# Residue replacements in a nanobody designed against a lysozyme

The target is a lysozyme from Gammaproteobacteria.

Target sequence: MRNIDTLIIHCSATPPNMDIGVTQIRDWHVNGNGWSDVGYHYVIRRNGSVEQGRPVERSGAHARGHNAASIAACLVGGVDGNQHPVSNFTKAQWSSLSALVDEILQDHGPLRVIGHRDVDPGKSCPCFDVGAWHGQA

Starting nanobody (numbered sequentially, not by an antibody scheme): QVQLQESGGGLVQPGGSLRLSCAASGDIRRFNMLGWYRQSPGKQRELVATIFAGGTTYHVYSVKGRFTISRENAKNAWYLQMNSLKPEDTGVYYCHAAKDGYDTSWGQGTQVTVSS

Structure prediction before any mutation:
Amino acid sequence: MRNIDTLIIHCSATPPNMDIGVTQIRDWHVNGNGWSDVGYHYVIRRNGSVEQGRPVERSGAHARGHNAASIAACLVGGVDGNQHPVSNFTKAQWSSLSALVDEILQDHGPLRVIGHRDVDPGKSCPCFDVGAWHGQA
Amino acid sequence: QVQLQESGGGLVQPGGSLRLSCAASGDIRRFNMLGWYRQSPGKQRELVATIFAGGTTYHVYSVKGRFTISRENAKNAWYLQMNSLKPEDTGVYYCHAAKDGYDTSWGQGTQVTVSS
């Protein structure tokens, strides 16, 4: 097992009516970007369903310089109909994210829980303050 | 910068059909999402359908079964076949192309009016 010290939360940068999951995201990562698999380890659909992406045993493709030591979870959403960044996740997605984070921390021990924008200046992804959100629990 | 131009809009009676086309000035394979959005008067622009690089599609519930998105990479174009049109489908339709939300391109829009 690779050494994991971080959990990085992403969004798909898709509008709220685009109810997609790992199948569509794998398509755009593999066939659009030319990658070997979907870049995220988990995808949380608009209805809160948690889908497994790339196996956790493998490094993701989601944050340059940070893939090797991290797990990535992606919330579907994060922009409005004009592609402007916004925190627009559903109640079901918030519940599932909280449960998923707890399970990951139980399975892998203490990890830093951060957002993509915390390691990539200039990014809005995942369009909310992950540290503040996680610290409230 | 890829330029996008819609065509195929117009006036049609309820129950009729239209086919929208989006022509791109460059290679559409650089994008991982190609789409159609629409904007009705007084409302926000909303997704209608998306086709991904490998051919997977997504259609919003209100058009599923009536509208079909498709793409022709060789022509740098994608399409929206609209059947069984309803007055609530009236609006300006925009084509959209994106790569991971960063390389976003929009067309200027084409009017679709469904009225007797």
């Amino acid at each position: 097992m690779r050494n994991i010290d971080t959990l990085i939360i992403h969004c798909s940068a898709t509008p709220p009516n685009m109810d997609i999951g790992v199948t569509q995201i794998r398509d755009w990562h593999v066939n659009g970007n030319g990658w070997s698999d979907v870049g995220y380890h988990y995808v949380i659909r608009r209805n809160g369903s948690v889908e497994q992406g790339r196996p956790v045993e493998r490094s993701g493709a989601h944050a340059r310089g940070h893939n090797a030591a991290s797990i990535a979870a992606c919330l579907v959403g994060g922009v409005d109909g004009n592609q402007h960044p916004v925190s627009n996740f559903t109640k079901a997605q918030w519940s599932s994210l909280s449960a998923l984070v707890d399970e990951i921390l139980q399975d892998h021990g203490p990890l830093r829980v951060i957002g993509h924008r915390d390691v990539d200046p200039g990014k809005s992804c995942p369009c909310f303050d992950v540290g503040a959100w996680h610290g409230q629990a | 910068q890829v330029q996008l131009q819609e065509s195929g809009g117009g006036l049609v009676q309820p129950g009729g059909s239209l086919r929208l086309s989006c022509a791109a000035s460059g290679d559409i394979r650089r994008f991982n999402m190609l789409g159609w959005y629409r904007q009705s008067p007084g409302k926000q622009r909303e997704l209608v359908a998306t086709i991904f690089a490998g051919g997977t599609t997504y259609h919003v519930y209100s058009v599923k079964g009536r509208f079909t998105i498709s793409r022709e990479n060789a022509k740098n174009a994608w399409y929206l076949q609209m059947n069984s049109l309803k007055p609530e489908d009236t609006g300006v339709y925009y084509c959209h192309a994106a790569k991971d939300g960063y390389d976003t391109s929009w067309g200027q829009g084409t009017q679709v009016t469904v009225s007797s």

All structures and binding effects described here are computed predictions, not measurements.

## 1. Asp100→Ser

Asp100, in the binder's CDR3 loop, only grazes target Trp28 and Asn33. With serine in its place, predicted binding is about the same, and the starting design remains the baseline. Ser100 makes no steady contact, while binder Asn32 gains one with target Gly32. The acidic side chain appears to contribute little.

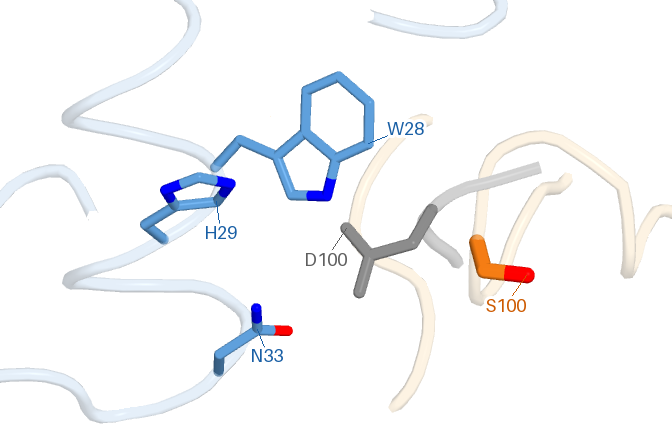
Asp100→Ser, with the old side chain in gray, the new one in orange, and target Trp28, His29 and Asn33 in blue. Throughout, dashed lines are the polar contacts of just the one model drawn; the description keeps to bonds found in a majority of the models.

## 2. Ala98→Lys

Lysine replaces CDR3 Ala98, which has no lasting contact with the target. The mutant is predicted to bind more tightly and becomes the baseline. Lys98 hydrogen-bonds to target Gln83 and the backbone of target Ala13. Its long side chain probably carries a donor to polar groups that alanine cannot reach.

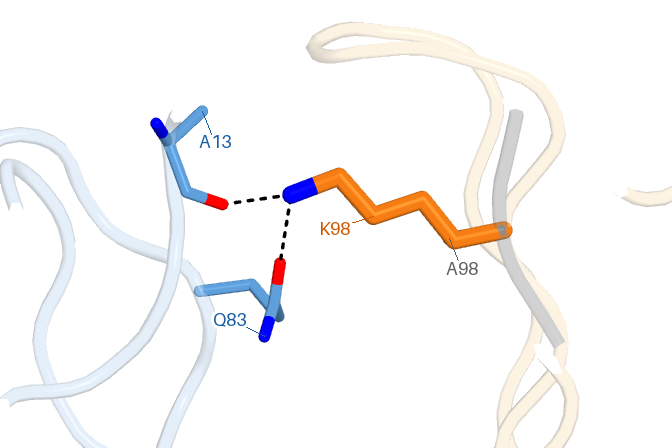
Ala98→Lys with target Ala13 and Gln83.

## 3. Tyr58→Leu

CDR2 Tyr58 lies against target Met18, Asp19 and Ile20 and hydrogen-bonds to the backbone of Asn17 and Asp19 in the same loop. The leucine mutant performs about as well as the baseline in silico and is not kept. Leu58 retains only the packing against Met18 and Asp19. Binder Phe52 also loses contact with target Ile20, and binder Thr56 stops packing against target Asp27. Partial hydrophobic cover of this loop may be enough.

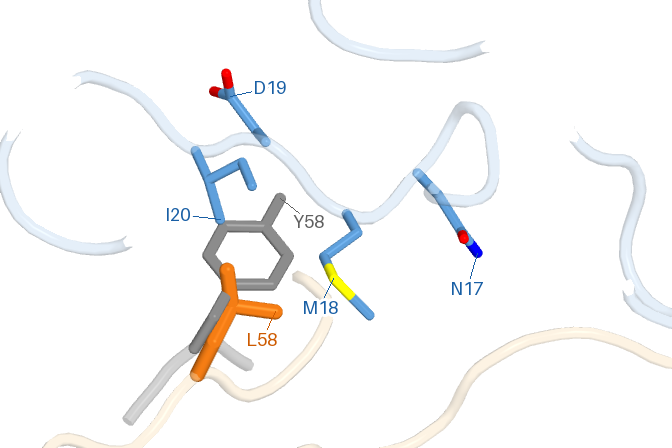
Tyr58→Leu with target Asn17, Met18, Asp19 and Ile20.

## 4. Tyr102→Leu

This mutant puts leucine at CDR3 Tyr102, which in the baseline brushes target Ser124 and Cys125. By the model, it is about equally likely to bind, so the baseline stands. Leu102 has no persistent contact, suggesting that the ring is peripheral to the interface.

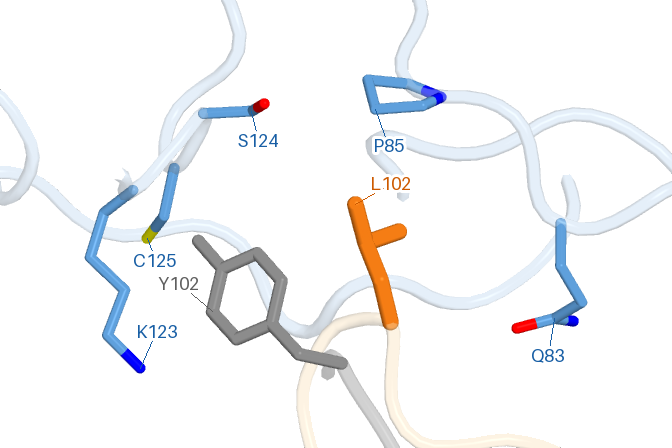
Tyr102→Leu with target Gln83, Pro85, Lys123, Ser124 and Cys125.

## 5. Tyr58→Phe

Phenylalanine removes the hydroxyl from binder Tyr58, which bonds to the backbone of target Asn17 and Asp19. Predicted binding is essentially unchanged, and tyrosine stays. Phe58 loses those bonds but rests along the target loop from Asn17 to Ile20, and binder Thr104 gains contact with target Gln83. As with leucine, packing seems able to suffice without the hydroxyl.

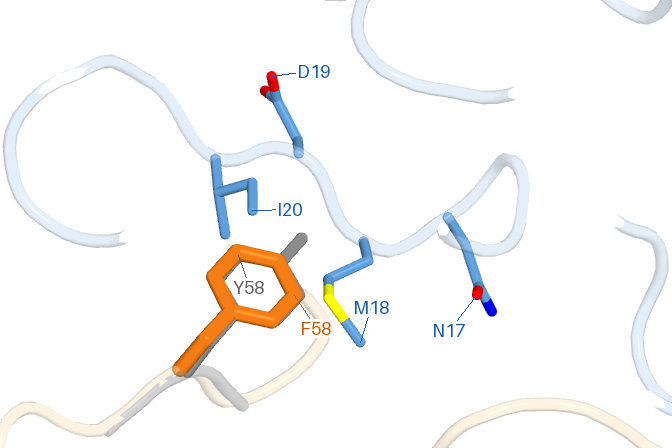
Tyr58→Phe with the target loop from Asn17 to Ile20.

## 6. Gly54→Phe

CDR2 Gly54 forms a backbone hydrogen bond to Asp27, on a target helix. With phenylalanine here, the nanobody is predicted to bind far more weakly, and the replacement is dropped. Phe54 lies against target Asp27 and Asn31, but the bond is gone. Binder Thr56 loses its own backbone bond and packing with Asp27, and binder Phe52 parts from target Trp28. The new packing probably cannot repay the loop's disturbed hold on the helix.

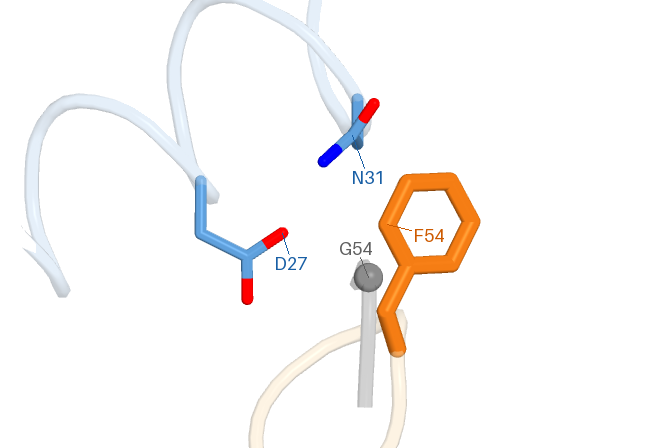
Gly54→Phe with target Asp27 and Asn31.

## 7. Gly55→Tyr

The neighboring binder residue, Gly55, is in marginal contact with target Asp27. Its tyrosine mutant roughly matches the baseline in silico and is not carried forward. Tyr55 likewise only skims Asp27, so the ring apparently finds little to engage. Elsewhere, binder Asn32 gains contact with target Gly32, and binder Phe52 loses target Ile20.

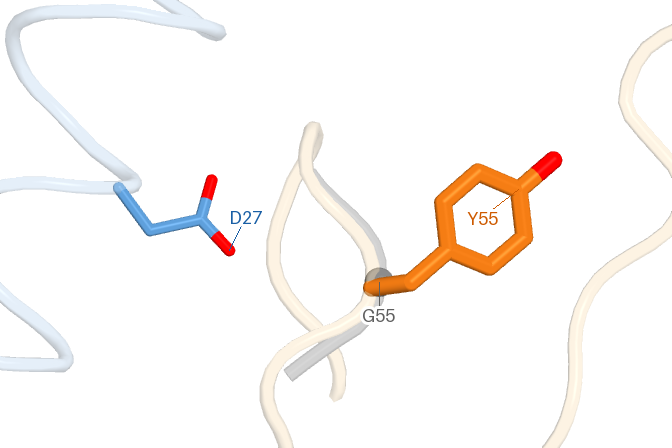
Gly55→Tyr with target Asp27.

## 8. Gly54→Trp

Tryptophan replaces binder Gly54, whose backbone bonds to target Asp27. The model finds this mutant about as likely to bind as the baseline, which is retained. Trp54 hydrogen-bonds to target Asp27 and packs against it, Trp28, Asn31 and Gly32. Binder Asn32 and Met33 both lose target Trp28, and the bond from binder Asn32 to target Asn33 disappears. Bulk alone therefore does not explain the phenylalanine result. Tryptophan may offset its disruption through wider packing and a bond to Asp27.

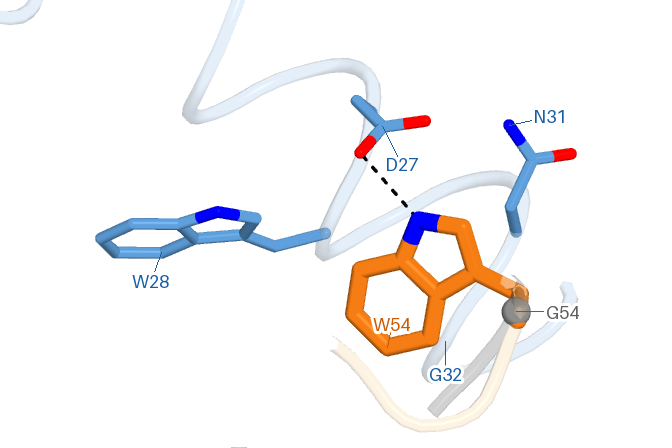
Gly54→Trp with target Asp27, Trp28, Asn31 and Gly32, the old binder laid onto the new pose.

## 9. Gly54→Lys

The same binder glycine, bonded to target Asp27, now becomes lysine. This mutant underperforms in silico, and glycine stays. Despite its positive charge, Lys54 forms no salt bridge with Asp27 and instead rests on target Asn31. The backbone bond is lost, as is the packing of binder Phe52 against target Ile20, Asp27 and Trp28. As with phenylalanine, a poorer fit around Asp27 is the likely cost.

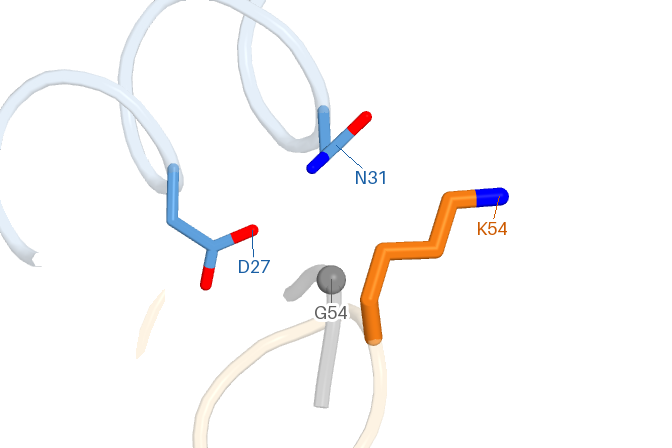
Gly54→Lys with target Asp27 and Asn31.

## 10. Asn32→Gly

Binder Asn32, in CDR1, sits against target Trp28 and hydrogen-bonds to target Asn33. Replacing it with glycine makes the nanobody more likely to bind, by the model, and the replacement joins Lys98 in the baseline. The glycine only lightly touches target Trp28 and Gly32, and binder Phe52 loses Trp28. However, new backbone hydrogen bonds link binder Gly55 to target Asp27 and binder Lys99 to target Trp28. Removing the side chain may let the adjacent loops settle against the helix.

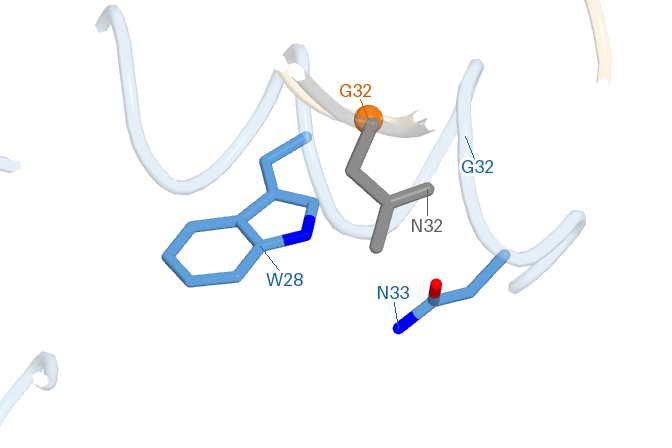
Binder Asn32→Gly with target Trp28, Gly32 and Asn33.

## 11. Gly55→Lys

Binder Gly55, which now has a backbone bond to target Asp27, is replaced by lysine. The mutant is predicted to bind about as tightly as the baseline and is not adopted. Lys55 keeps the same bond. Together with the tyrosine result, this suggests that the side chain matters little here.

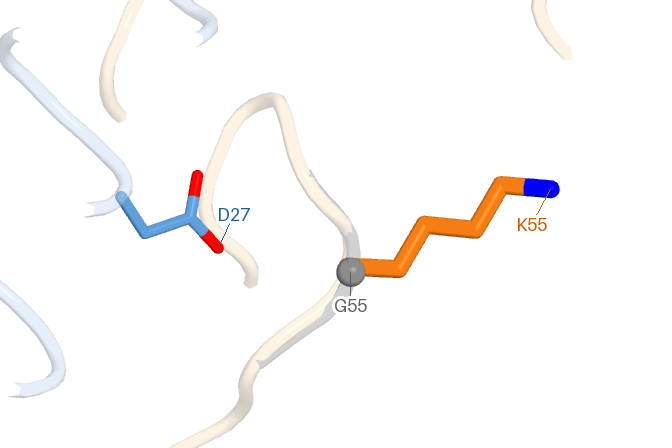
Gly55→Lys with target Asp27.

## 12. Phe52→Tyr, Gly54→Ser and Asp100→Ile

In the baseline, binder Phe52 contacts target Ile20, Gln24 and Asp27, binder Gly54 bonds to Asp27, and binder Asp100 grazes target Trp28. With tyrosine, serine and isoleucine at these respective positions, the mutant is far less likely to bind, by the model, and is discarded. It cannot be placed reliably on the target, so no new contacts explain the result. Disturbance of CDR2 is plausible, but no single replacement can be blamed.

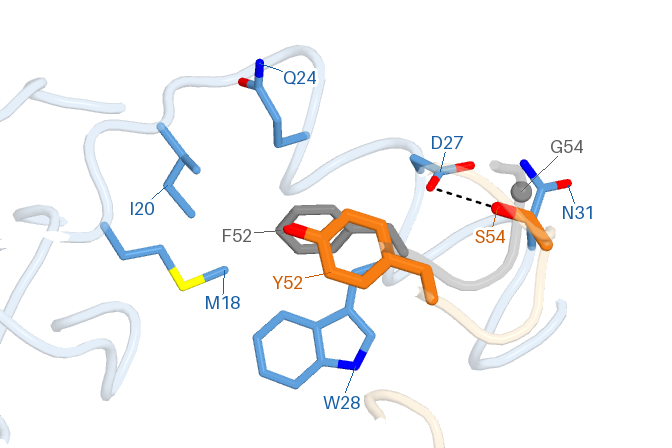
Phe52→Tyr and Gly54→Ser with target Met18, Ile20, Gln24, Asp27, Trp28 and Asn31.

## 13. Phe52→Arg, Tyr58→Met and Lys98→Leu

Arginine replaces binder Phe52 against target Ile20, Gln24 and Asp27, and methionine replaces binder Tyr58 along target Asn17 to Ile20. Leucine replaces binder Lys98, the partner of target Ala13 and Gln83. The mutant underperforms by a wide margin in silico, leaving the baseline in place. Its binding geometry is too uncertain to assign contacts. Putting charge on a partly hydrophobic surface and removing the lysine's donor could both hurt, but the effects are not separated.

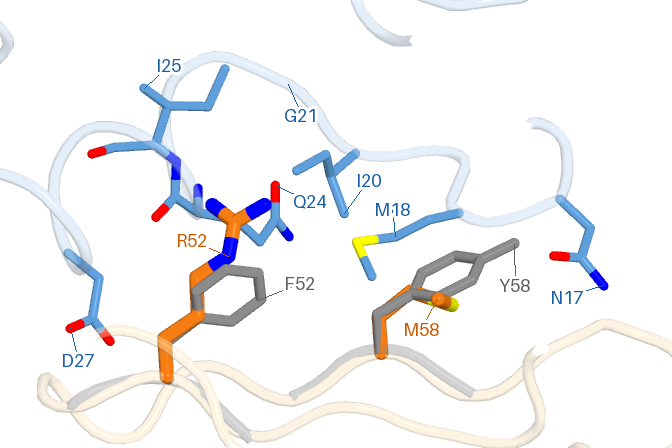
Phe52→Arg and Tyr58→Met laid onto the earlier design's pose, with target residues including Met18, Ile20, Gln24 and Asp27.

## 14. Arg30→Lys, Thr50→Ser and Thr104→Gln

CDR1 Arg30 has no steady contact, CDR2 Thr50 rests on target Met18, and CDR3 Thr104 rests on target Gln83. Changed to lysine, serine and glutamine respectively, they give a mutant that outperforms the baseline in silico, and all three are carried forward. Lys30 brushes target Gly32, Ser50 only grazes Met18, and Gln104 keeps the Gln83 contact. Binder Phe52 gains packing against target Met18 and Trp28, while binder Leu47 loses its packing against target Asn17. The smaller serine may make room for Phe52, although no mutant isolates any of these replacements.

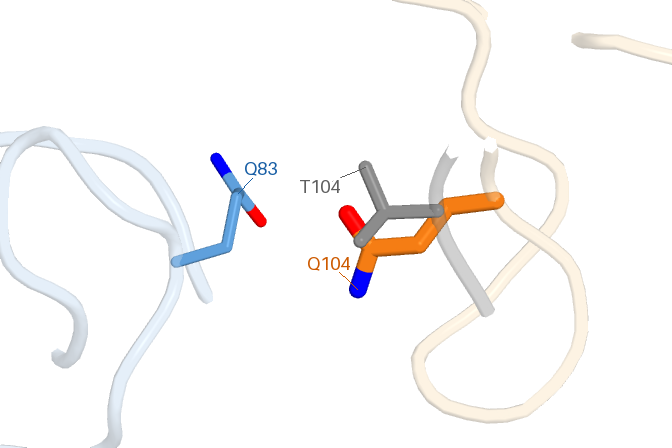
Thr104→Gln with target Gln83.

## 15. Gly32→Asp, Ser50→Arg and Tyr58→Pro

Binder Gly32 lightly touches target Trp28 and Gly32, binder Ser50 skims target Met18, and binder Tyr58 covers target Asn17 to Ile20. With aspartate, arginine and proline in their places, the mutant is predicted to bind far more weakly and is not kept. No dependable complex emerges, so the contacts offer no explanation. Charged groups might crowd the two small sites, and proline might distort the backbone, but their individual effects are unknown.

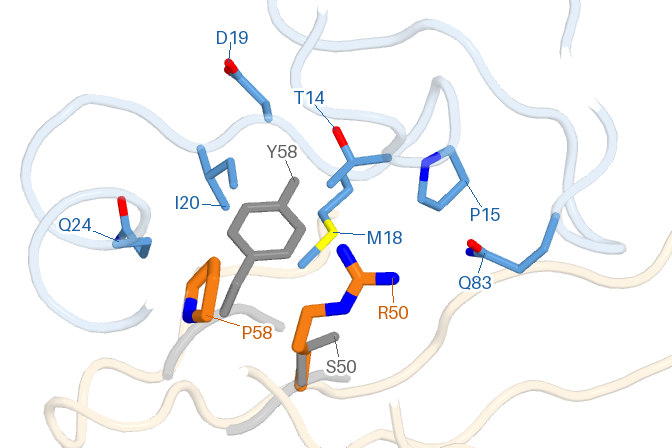
Tyr58→Pro and Ser50→Arg laid onto the earlier design's pose, with target residues including Pro15, Met18, Asp19 and Ile20.

## 16. Tyr58→His

Histidine replaces binder Tyr58, which still packs against target Met18, Asp19 and Ile20 and bonds to the backbone of Asn17 and Asp19. In silico the mutant is about level with the baseline, which stays. His58 reproduces all of these contacts, although binder Phe52 loses target Met18. A smaller polar ring can apparently do the same job.

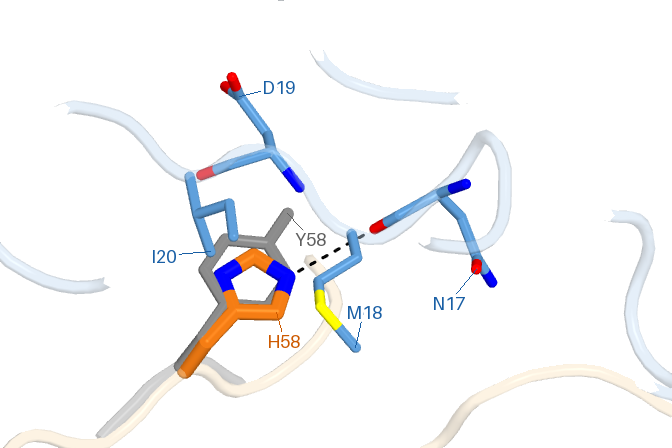
Tyr58→His with target Asn17, Met18, Asp19 and Ile20.

## 17. Tyr58→Arg

Arginine takes the place of binder Tyr58 along the same target loop, Asn17 to Ile20. By the model, this mutant is far less likely to bind, and tyrosine is retained. Arg58 keeps a bond to the backbone of target Asp19, but loses the Asn17 bond and the packing, and sits near the positively charged target Arg45. Binder Thr56 also stops packing against target Asp27. Since leucine, phenylalanine and histidine are tolerated, lost packing and charge repulsion are the likely causes.

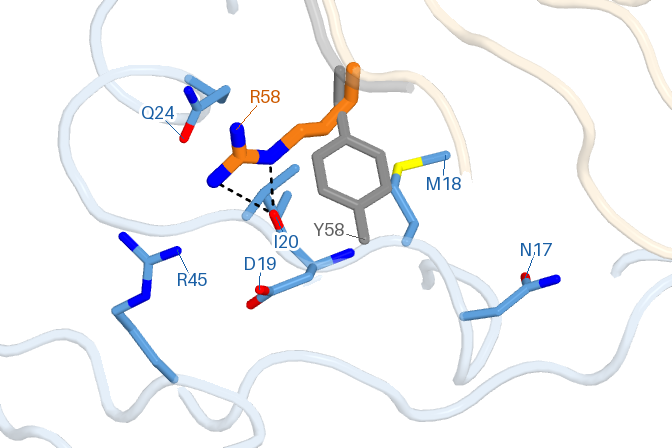
Tyr58→Arg with target Asn17 to Ile20, Gln24 and Arg45.

## The final design

The best design overall is mutant 14, which carries Arg30→Lys, Asn32→Gly, Thr50→Ser, Ala98→Lys and Thr104→Gln. It is predicted to bind far more tightly than the starting nanobody, and its interface is modelled with confidence.

Final sequence: QVQLQESGGGLVQPGGSLRLSCAASGDIRKFGMLGWYRQSPGKQRELVASIFAGGTTYHVYSVKGRFTISRENAKNAWYLQMNSLKPEDTGVYYCHAKKDGYDQSWGQGTQVTVSS

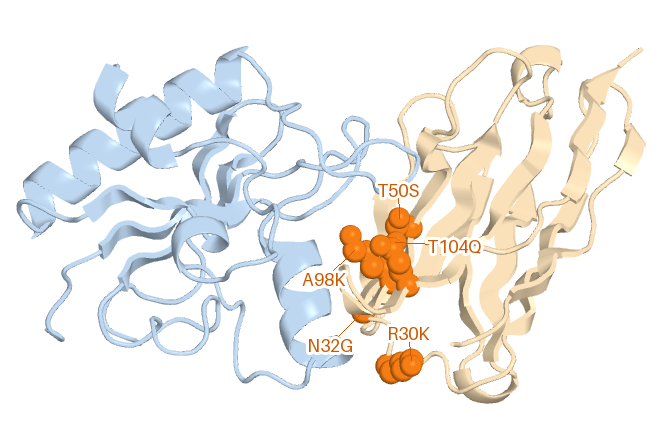
The final complex, with the target in pale blue, the binder in pale orange and the side chains that differ from the start as orange spheres.

## What the predictions favor against this target

At the target helix, the predictions favor close backbone contact. Binder residues Ala53 to Thr56 all bond to target Asp27 through their backbone, and binder Lys99 does so to target Trp28. Glycine is preferred to asparagine at binder position 32, and nothing tried improves on glycine at 54.

Around target Met18, Ile20 and Trp28, they favor hydrophobic packing, supplied by binder Met33, Leu47, Phe52 and Tyr58. Position 58 accepts tyrosine, phenylalanine, histidine or leucine, so it appears to need packing more than hydrogen bonds.

At target Ala13 and Gln83, they favor a long hydrogen-bond donor, binder Lys98. Binder Tyr37, His96, Gln104 and Trp106 also meet Gln83, and the binder's own Arg45 bonds to target Asn82, so framework residues share the interface with the loops.

The predictions argue against arginine at binder position 58, and against side chains at 54 that cost the Asp27 bond, as phenylalanine and lysine do. Combined replacements that include Phe52 or Tyr58 also fare poorly in the model, while the single replacements tried at 55, 100 and 102 make little predicted difference.